The target is Bgt-51729, from Blumeria graminis.

Target sequence: MKFLGAASTGAITSLLLLVPAALGTQVYTCYRSQPLSKALIDDLARYATADQVYENDPGYGDRQVHKTHRFSKNKDATGSVDYLIQIVGPQNTIMVFEYSSHSWLECPLS

Starting nanobody, numbered sequentially along the chain: QVQLQESGGGLVQAGGSLRLSCAASGSISSINPMGWYRQAPGKQREFVAISIKDFYSYAGSVKGRFTISRDNAKNTVYLQMNSLEPEDTAVYYCNVIEGDEEYWGQGTQVTVSA

Predicted structure:
Amino acid sequence: MKFLGAASTGAITSLLLLVPAALGTQVYTCYRSQPLSKALIDDLARYATADQVYENDPGYGDRQVHKTHRFSKNKDATGSVDYLIQIVGPQNTIMVFEYSSHSWLECPLS
Amino acid sequence: QVQLQESGGGLVQAGGSLRLSCAASGSISSINPMGWYRQAPGKQREFVAISIKDFYSYAGSVKGRFTISRDNAKNTVYLQMNSLEPEDTAVYYCNVIEGDEEYWGQGTQVTVSA
């Protein structure tokens, strides 16, 4: 039991430790949009400001939202897709949201 | 090394329109942010608009009146400015970000008279 547990834990731990931080291939996956590259989001996050943090934003009052940036993409002749970047918490974590179905849906980083 | 040249500024009456152009001296990828900033006398330079790939954003004060567009084959970004107001008077600067480098033009004056 301990011997098998150590070997399995060691292999899993080694695999997790050896997973490279190949974060250059990371993307934000939104509900309707094609994946948004981390490089694109990092560039857009440079434009975030503190003066456009609103009560209707996701996580207002729960997460310490420092700054936001809103940007868009034309969808087709009928409209656009709207996005929100938040910079939150003590580590200045970037969160990305897509506006869909009358709400901000999170685009998780993976 | 990128050099930027703005053009299209001038004097216009309130309610009028202008189109600014900014040409880059080298090939600029669509993933490189290209955008517009402005600086009025006695104020800090402020963001106006950016274009990255097929994404765009605007400062709140110009949204609905200004349109950024881009011709990647010509390495040129444009700013169509409609419904101009005296408060839009400023020197307008083009910029591009390539890697860690930020490049700026010399600016073009826009003056909106009442």

Every structure and binding effect described here is computed rather than measured.

The first step changes the nanobody's Ser57 to Tyr, and following this substitution the complex is predicted to be far less stable. Ser57, in CDR2, hydrogen-bonds to His69 and rests against Phe71, both on a target strand. The variant has no reliable pose, but a tyrosine ring probably needs more room than this spot offers. The starting design remains the current lead.

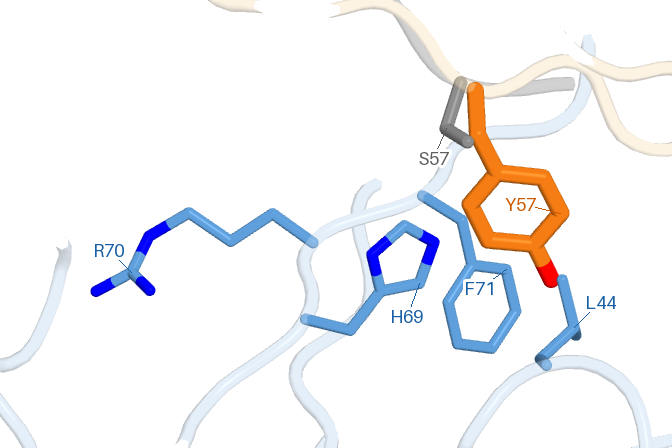
Ser57 to Tyr, overlaid on the earlier pose near target His69 and Phe71, with the old side chain gray, the new one orange and target residues blue. Each close-up shows one of several predicted models, with close polar atoms joined by dashes; the discussion ignores those that don't recur across predictions.

When it comes to Asp54 to Asn with Phe55 to Ser, predicted binding gets much worse. In CDR2, Asp54 forms a salt bridge with the target's Lys73, while Phe55 nestles among its Leu36, Leu40, Phe71, Lys73 and Tyr83. The pair removes both a charge and a large hydrophobic ring, and no dependable pose emerges. Either loss could be responsible.

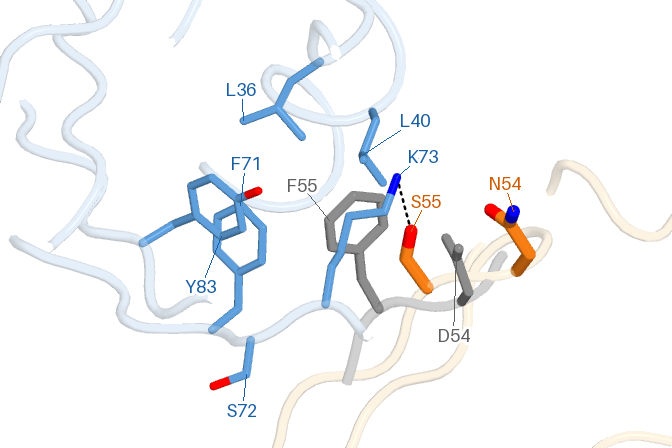
Asp54 to Asn and Phe55 to Ser, with target Leu36, Leu40, Phe71, Lys73 and Tyr83.

Upon changing Asp54 to Tyr and Tyr56 to Arg, the modelled complex forms far less readily. Tyr56 pairs its backbone with the target's Ser72, lies along Ser72, Lys73 and Asn74, and hydrogen-bonds to Asn74. The variant's placement is uncertain. Arginine could in principle keep the backbone bond, but it brings a positive charge toward Lys73 just as the compensating aspartate disappears.

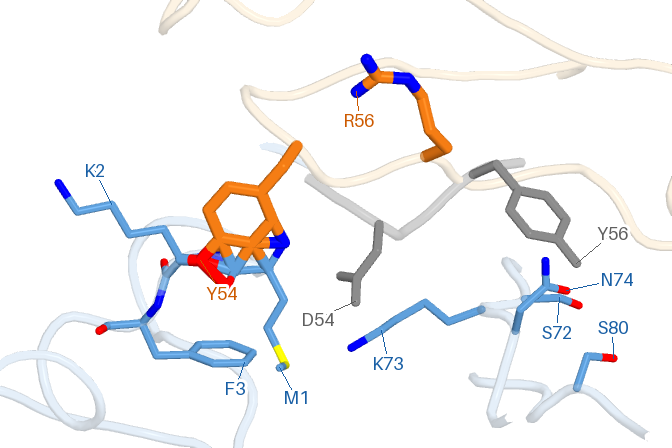
Asp54 to Tyr and Tyr56 to Arg, with target Ser72, Lys73 and Asn74.

Tyr56 to Arg together with Ser57 to Glu greatly weakens predicted binding, again leaving no trustworthy pose. Both original residues lie against the target strand running through His69, Phe71 and Ser72. Long, flexible, charged side chains are plausibly poor stand-ins for a flat ring and a small hydroxyl, though their effects cannot be separated.

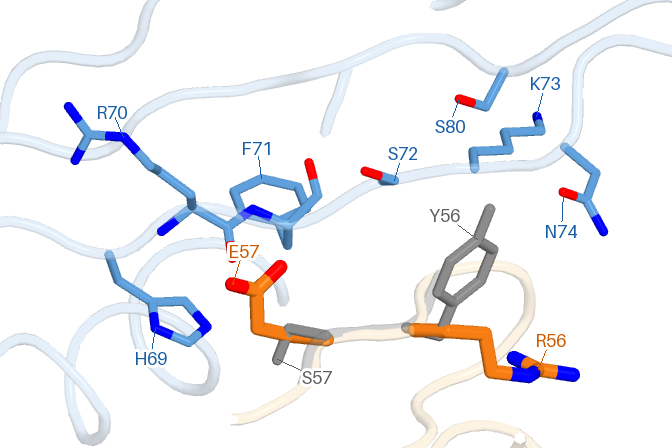
Tyr56 to Arg and Ser57 to Glu, overlaid on the earlier pose beside target His69 through Asn74.

For the variant with Tyr56 to Asn and Ile97 to Gln, the computed strength of binding shrinks sharply. Ile97, in CDR3, leans on Arg46 in a target helix. Asparagine lacks the broad face that Tyr56 lays on the strand, and glutamine is more polar than isoleucine, so packing may suffer in both places. The model cannot place this variant with confidence.

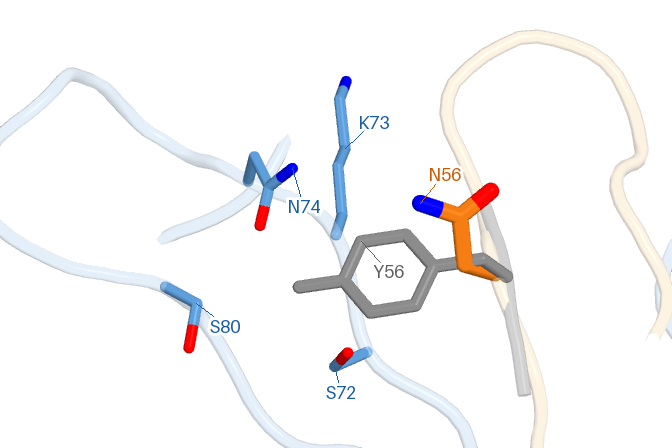
Tyr56 to Asn, with target Ser72, Lys73, Asn74 and Ser80.

The Ile31 to Ala variant's affinity is estimated to be higher than that of the current lead. This CDR1 residue only grazes the target's Asp43, before and after, so the contacts do not explain the gain. Ala31 is carried forward, and in this new lead Asp54 still touches Lys73, although without a clear salt bridge.

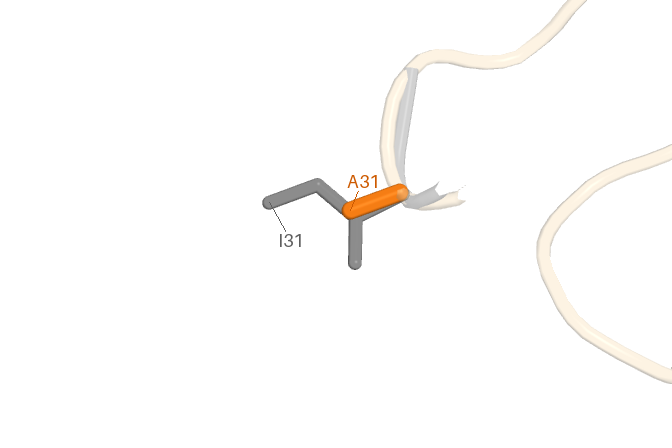
Ile31 to Ala, with no target residue near enough to be drawn.

Following Ile52 to Gly and Asp54 to Tyr, the predicted complex is much less stable and has no settled pose. Ile52, in CDR2, covers Leu40 and Leu44 on the target helix. Glycine would strip away that hydrophobic contact and could loosen the loop, while tyrosine removes the negative charge beside Lys73.

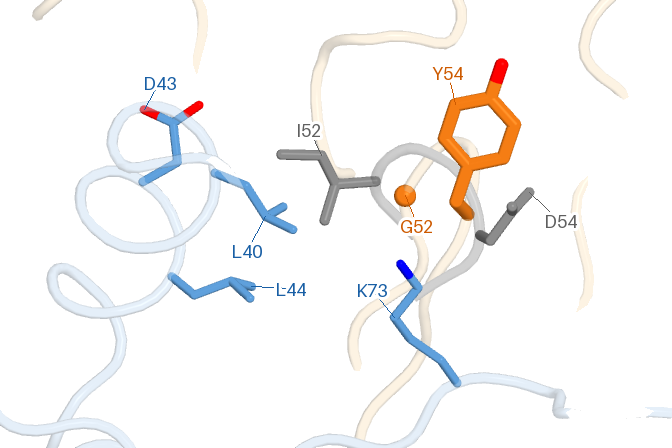
Ile52 to Gly and Asp54 to Tyr, with target Leu40, Asp43, Leu44 and Lys73.

As for Asp100 to Asn, predicted binding stays about where it was. Neither the acid nor the amide at this CDR3 position makes a lasting contact with the target, which fits the indifference to its charge. The current lead keeps Asp100.

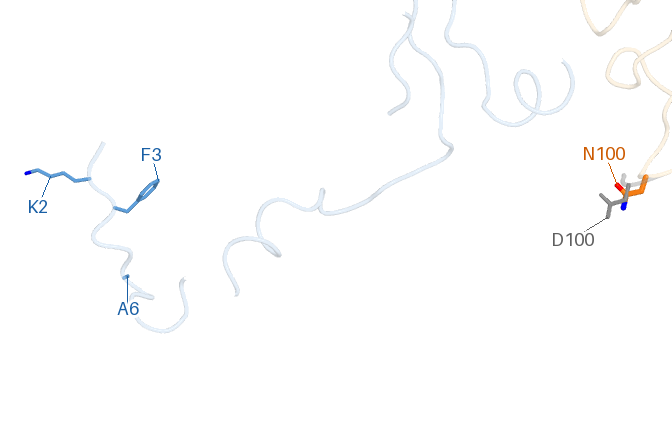
Asp100 to Asn, with target Lys2, Phe3 and Ala6.

Upon substituting Asp54 to Tyr and Ile97 to Trp, the modelled complex forms less readily. Where Asp54 sat against the target's Lys73, Tyr54 merely brushes Gln34, Ser72, Lys73 and Asn74. Trp97 keeps the contact with Arg46, and the binder's Asp100 gains a salt bridge to that arginine, yet the pair is a net loss. Because a pose survives here with Tyr54, the earlier collapses involving it probably owed much to its partners, Arg56 and Gly52.

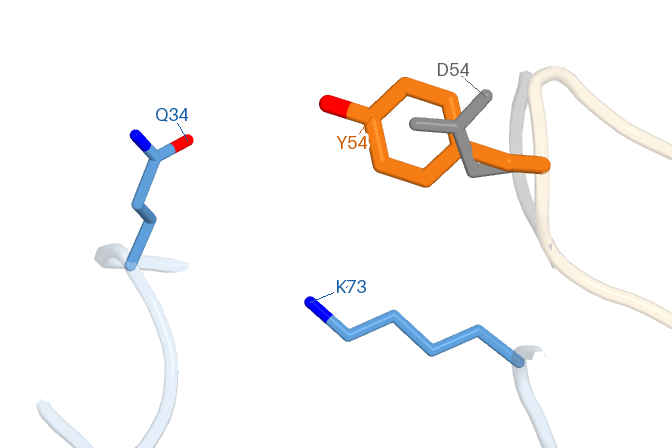
Asp54 to Tyr, with target Gln34 and Lys73.

Asp54 to Glu combined with Asp100 to Asn improves predicted binding. Glu54 lies against the target's Lys73 as aspartate did, and Asn100 now lightly touches Arg46. Since Asn100 alone made little difference, the gain likely comes from Glu54 or from the combination. The longer acid may fit alongside the lysine more comfortably, though it gains no new contact. Both substitutions enter the current lead.

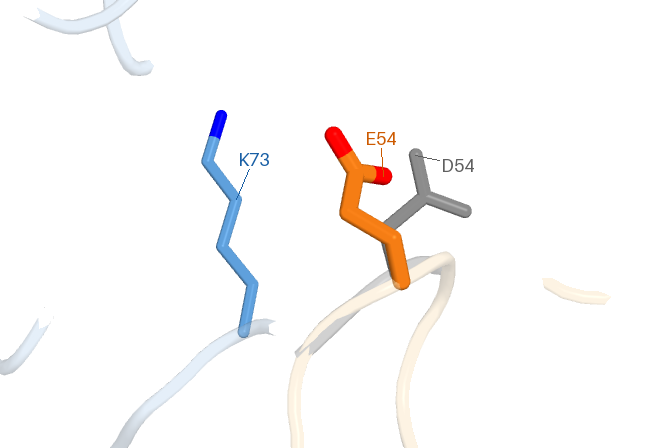
Asp54 to Glu, with target Lys73.

For the Phe55 to Leu variant, the expected strength of binding falls steeply, and no convincing pose remains. This substitution isolates the ring held among the target's Leu36, Leu40, Phe71, Lys73 and Tyr83. Leucine is also hydrophobic, but smaller and branched, so the pocket seems to need size and flatness as well as a nonpolar surface.

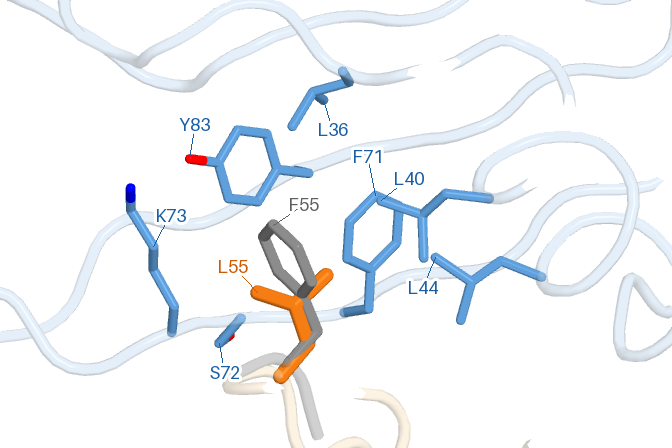
Phe55 to Leu, overlaid on the earlier pose among target Leu36, Leu40, Phe71, Lys73 and Tyr83.

With Ile50 to Ala and Glu102 to Gln, affinity is estimated to be far higher than that of the current lead. Ala50, in CDR2, still contacts the target's Tyr47, and Pro33 in CDR1 now reaches that ring too. Gln102, in CDR3, only skims Arg46, as glutamate did. Trimming residue 50 may let Tyr47 settle closer against the nanobody, but neither substitution is tested alone. Both are carried forward, in a lead where Ile97 also meets Tyr47 and Asn100 hydrogen-bonds to Arg46.

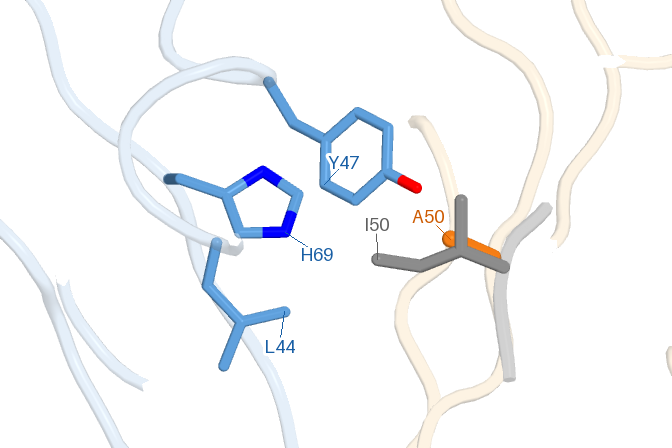
Ile50 to Ala, with target Leu44, Tyr47 and His69.

Following Pro33 to Trp and Phe55 to Leu, the complex is predicted to be far less stable, with no reliable pose. Pro33 fits against the target's Asp43 and Tyr47, where tryptophan might well be too bulky. However, Leu55 has already been enough to upset the pose by itself, so this step says little about position 33.

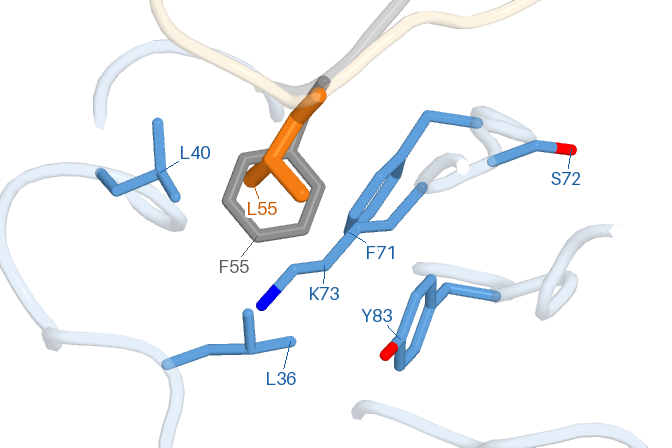
Phe55 to Leu, with target Leu36, Leu40, Phe71, Lys73 and Tyr83.

When it comes to Phe55 to Trp with Asn100 to Gln, computed binding is essentially unchanged. Trp55 touches the same pocket residues as phenylalanine, and Gln100 keeps a hydrogen bond to the target's Arg46, now involving backbone. The binder's Ile52 loses touch with Leu44. The pocket apparently accepts a larger aromatic ring, but the pair brings no clear benefit and is not kept.

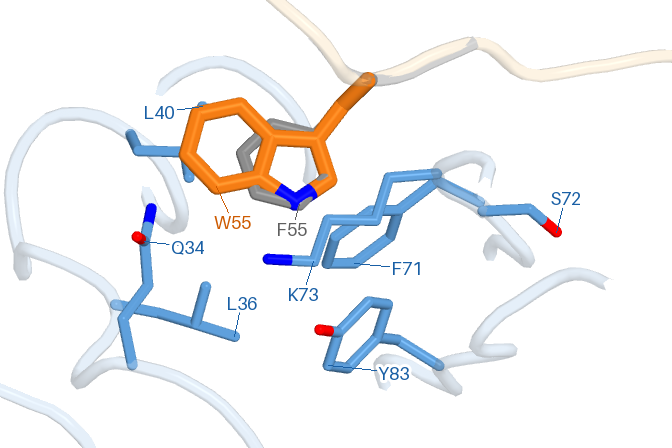
Phe55 to Trp, with target Gln34, Leu36, Leu40, Phe71, Lys73 and Tyr83.

Upon changing Ala50 to Ile and Gln102 to Asp, the modelled complex forms much less readily. The restored Ile50 contacts the target's Tyr47, but Pro33 and Ile97 both lose that ring. Asp102 turns a glancing contact with Arg46 into a salt bridge, and the design still fares far worse. This supports the idea that a bulky residue 50 holds its neighbors off Tyr47, although an acid at 102 accompanies Ile50 each time and could share the blame.

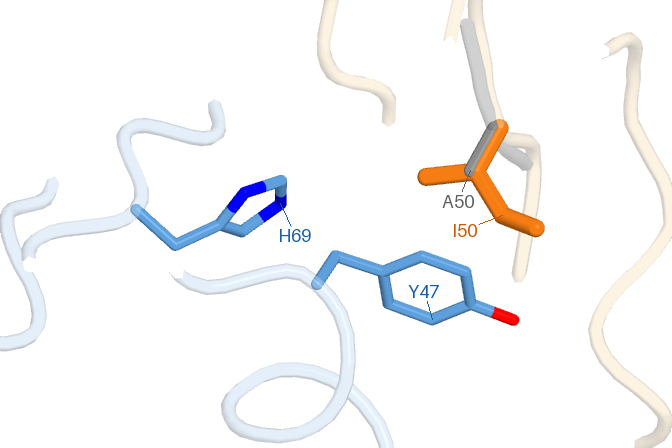
Ala50 to Ile, with target Tyr47 and His69.

Ile52 to Phe together with Ser57 to Asp severely weakens predicted binding and leaves the pose undefined. Phenylalanine may be too large for the place Ile52 occupies against the target's Leu40 and Leu44. Aspartate puts a charge where the serine hydroxyl met His69, close to the nonpolar ring of Phe71. Either could disturb the fit.

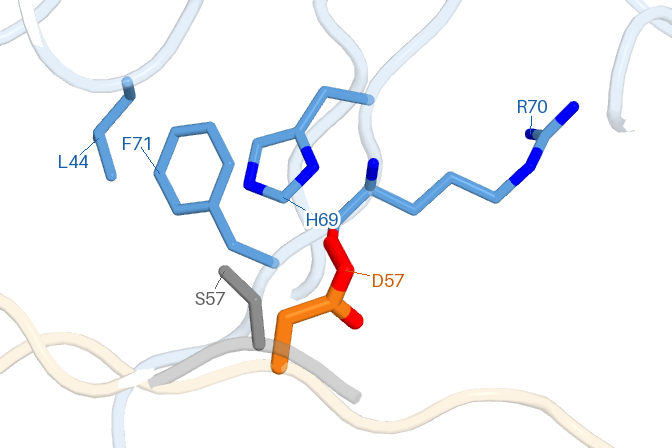
Ser57 to Asp, with target Leu44, His69, Arg70 and Phe71.

For the variant with Phe55 to Gln and Asn100 to Glu, the predicted strength of binding drops a long way, and the model finds no firm placement. Glutamate could in principle pair with the target's Arg46, to which Asn100 hydrogen-bonds. The likelier culprit is Gln55, which offers a polar amide to a largely hydrophobic pocket.

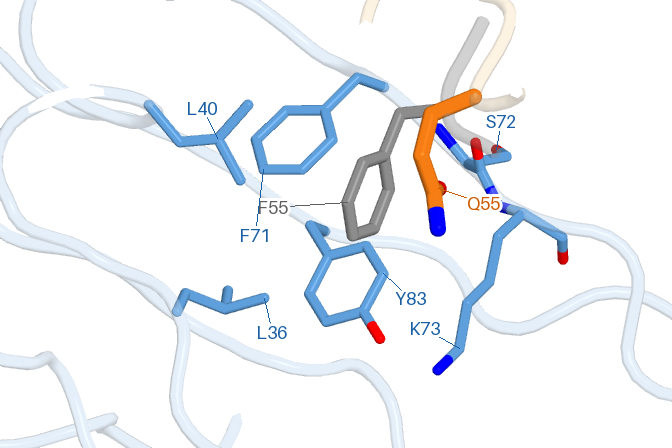
Phe55 to Gln, overlaid on the earlier pose among target Leu36, Leu40, Phe71, Lys73 and Tyr83.

The Phe55 to His variant's affinity is estimated to be far below that of the current lead, with no credible pose. Histidine is flat and aromatic, but smaller and more polar than phenylalanine. Aromaticity alone, it seems, does not satisfy the pocket around the target's Leu36, Leu40 and Phe71.

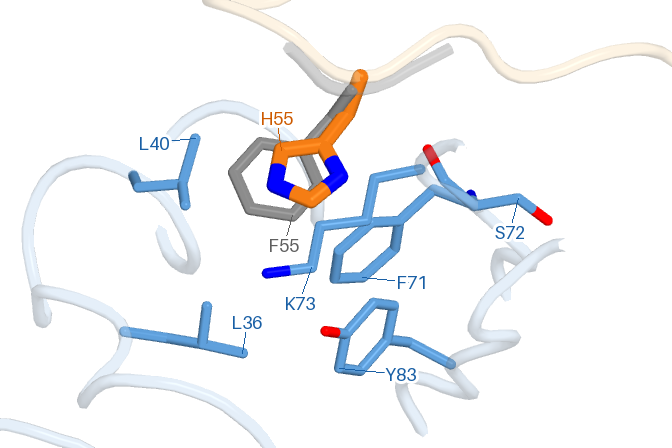
Phe55 to His, overlaid on the earlier pose among target Leu36, Leu40, Phe71, Lys73 and Tyr83.

The best design overall carries Ile31 to Ala, Ile50 to Ala, Asp54 to Glu, Asp100 to Asn and Glu102 to Gln. It is predicted to bind far better than the starting nanobody, through a confidently modelled interface.

Final sequence: QVQLQESGGGLVQAGGSLRLSCAASGSISSANPMGWYRQAPGKQREFVAASIKEFYSYAGSVKGRFTISRDNAKNTVYLQMNSLEPEDTAVYYCNVIEGNEQYWGQGTQVTVSA

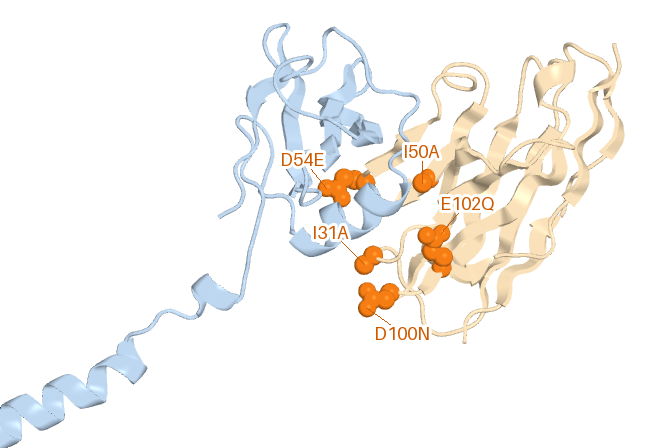
The final complex, with the target pale blue, the binder pale orange and the side chains that differ from the start as orange spheres.

Against this target, the predictions favor a binder that grips both helix and strand, chiefly through CDR2. Position 55 wants a large hydrophobic aromatic, phenylalanine or apparently tryptophan, among the target's Leu36, Leu40, Phe71, Lys73 and Tyr83. Along the strand, they favor an acid at 54 beside Lys73, probably glutamate, tyrosine at 56 along Ser72 to Asn74, and a small serine at 57 by His69. Ile52 suits Leu40 and Leu44, although it and Tyr56 are only ever changed alongside other residues.

Around the target's Tyr47, the favored arrangement is a small Ala50, with Pro33, Ile97 and the framework's Tyr37 and Phe47 gathered against the ring. Neutral amides at 100 and 102 serve well near Arg46, and alanine is preferred to isoleucine at 31. The things to avoid are a smaller or polar residue at 55, bulk at 57 and probably at 50, and probably charge at 56 or 57. A salt bridge to Arg46 is not worth pursuing at the cost of packing, since both variants that gain one are predicted to bind worse.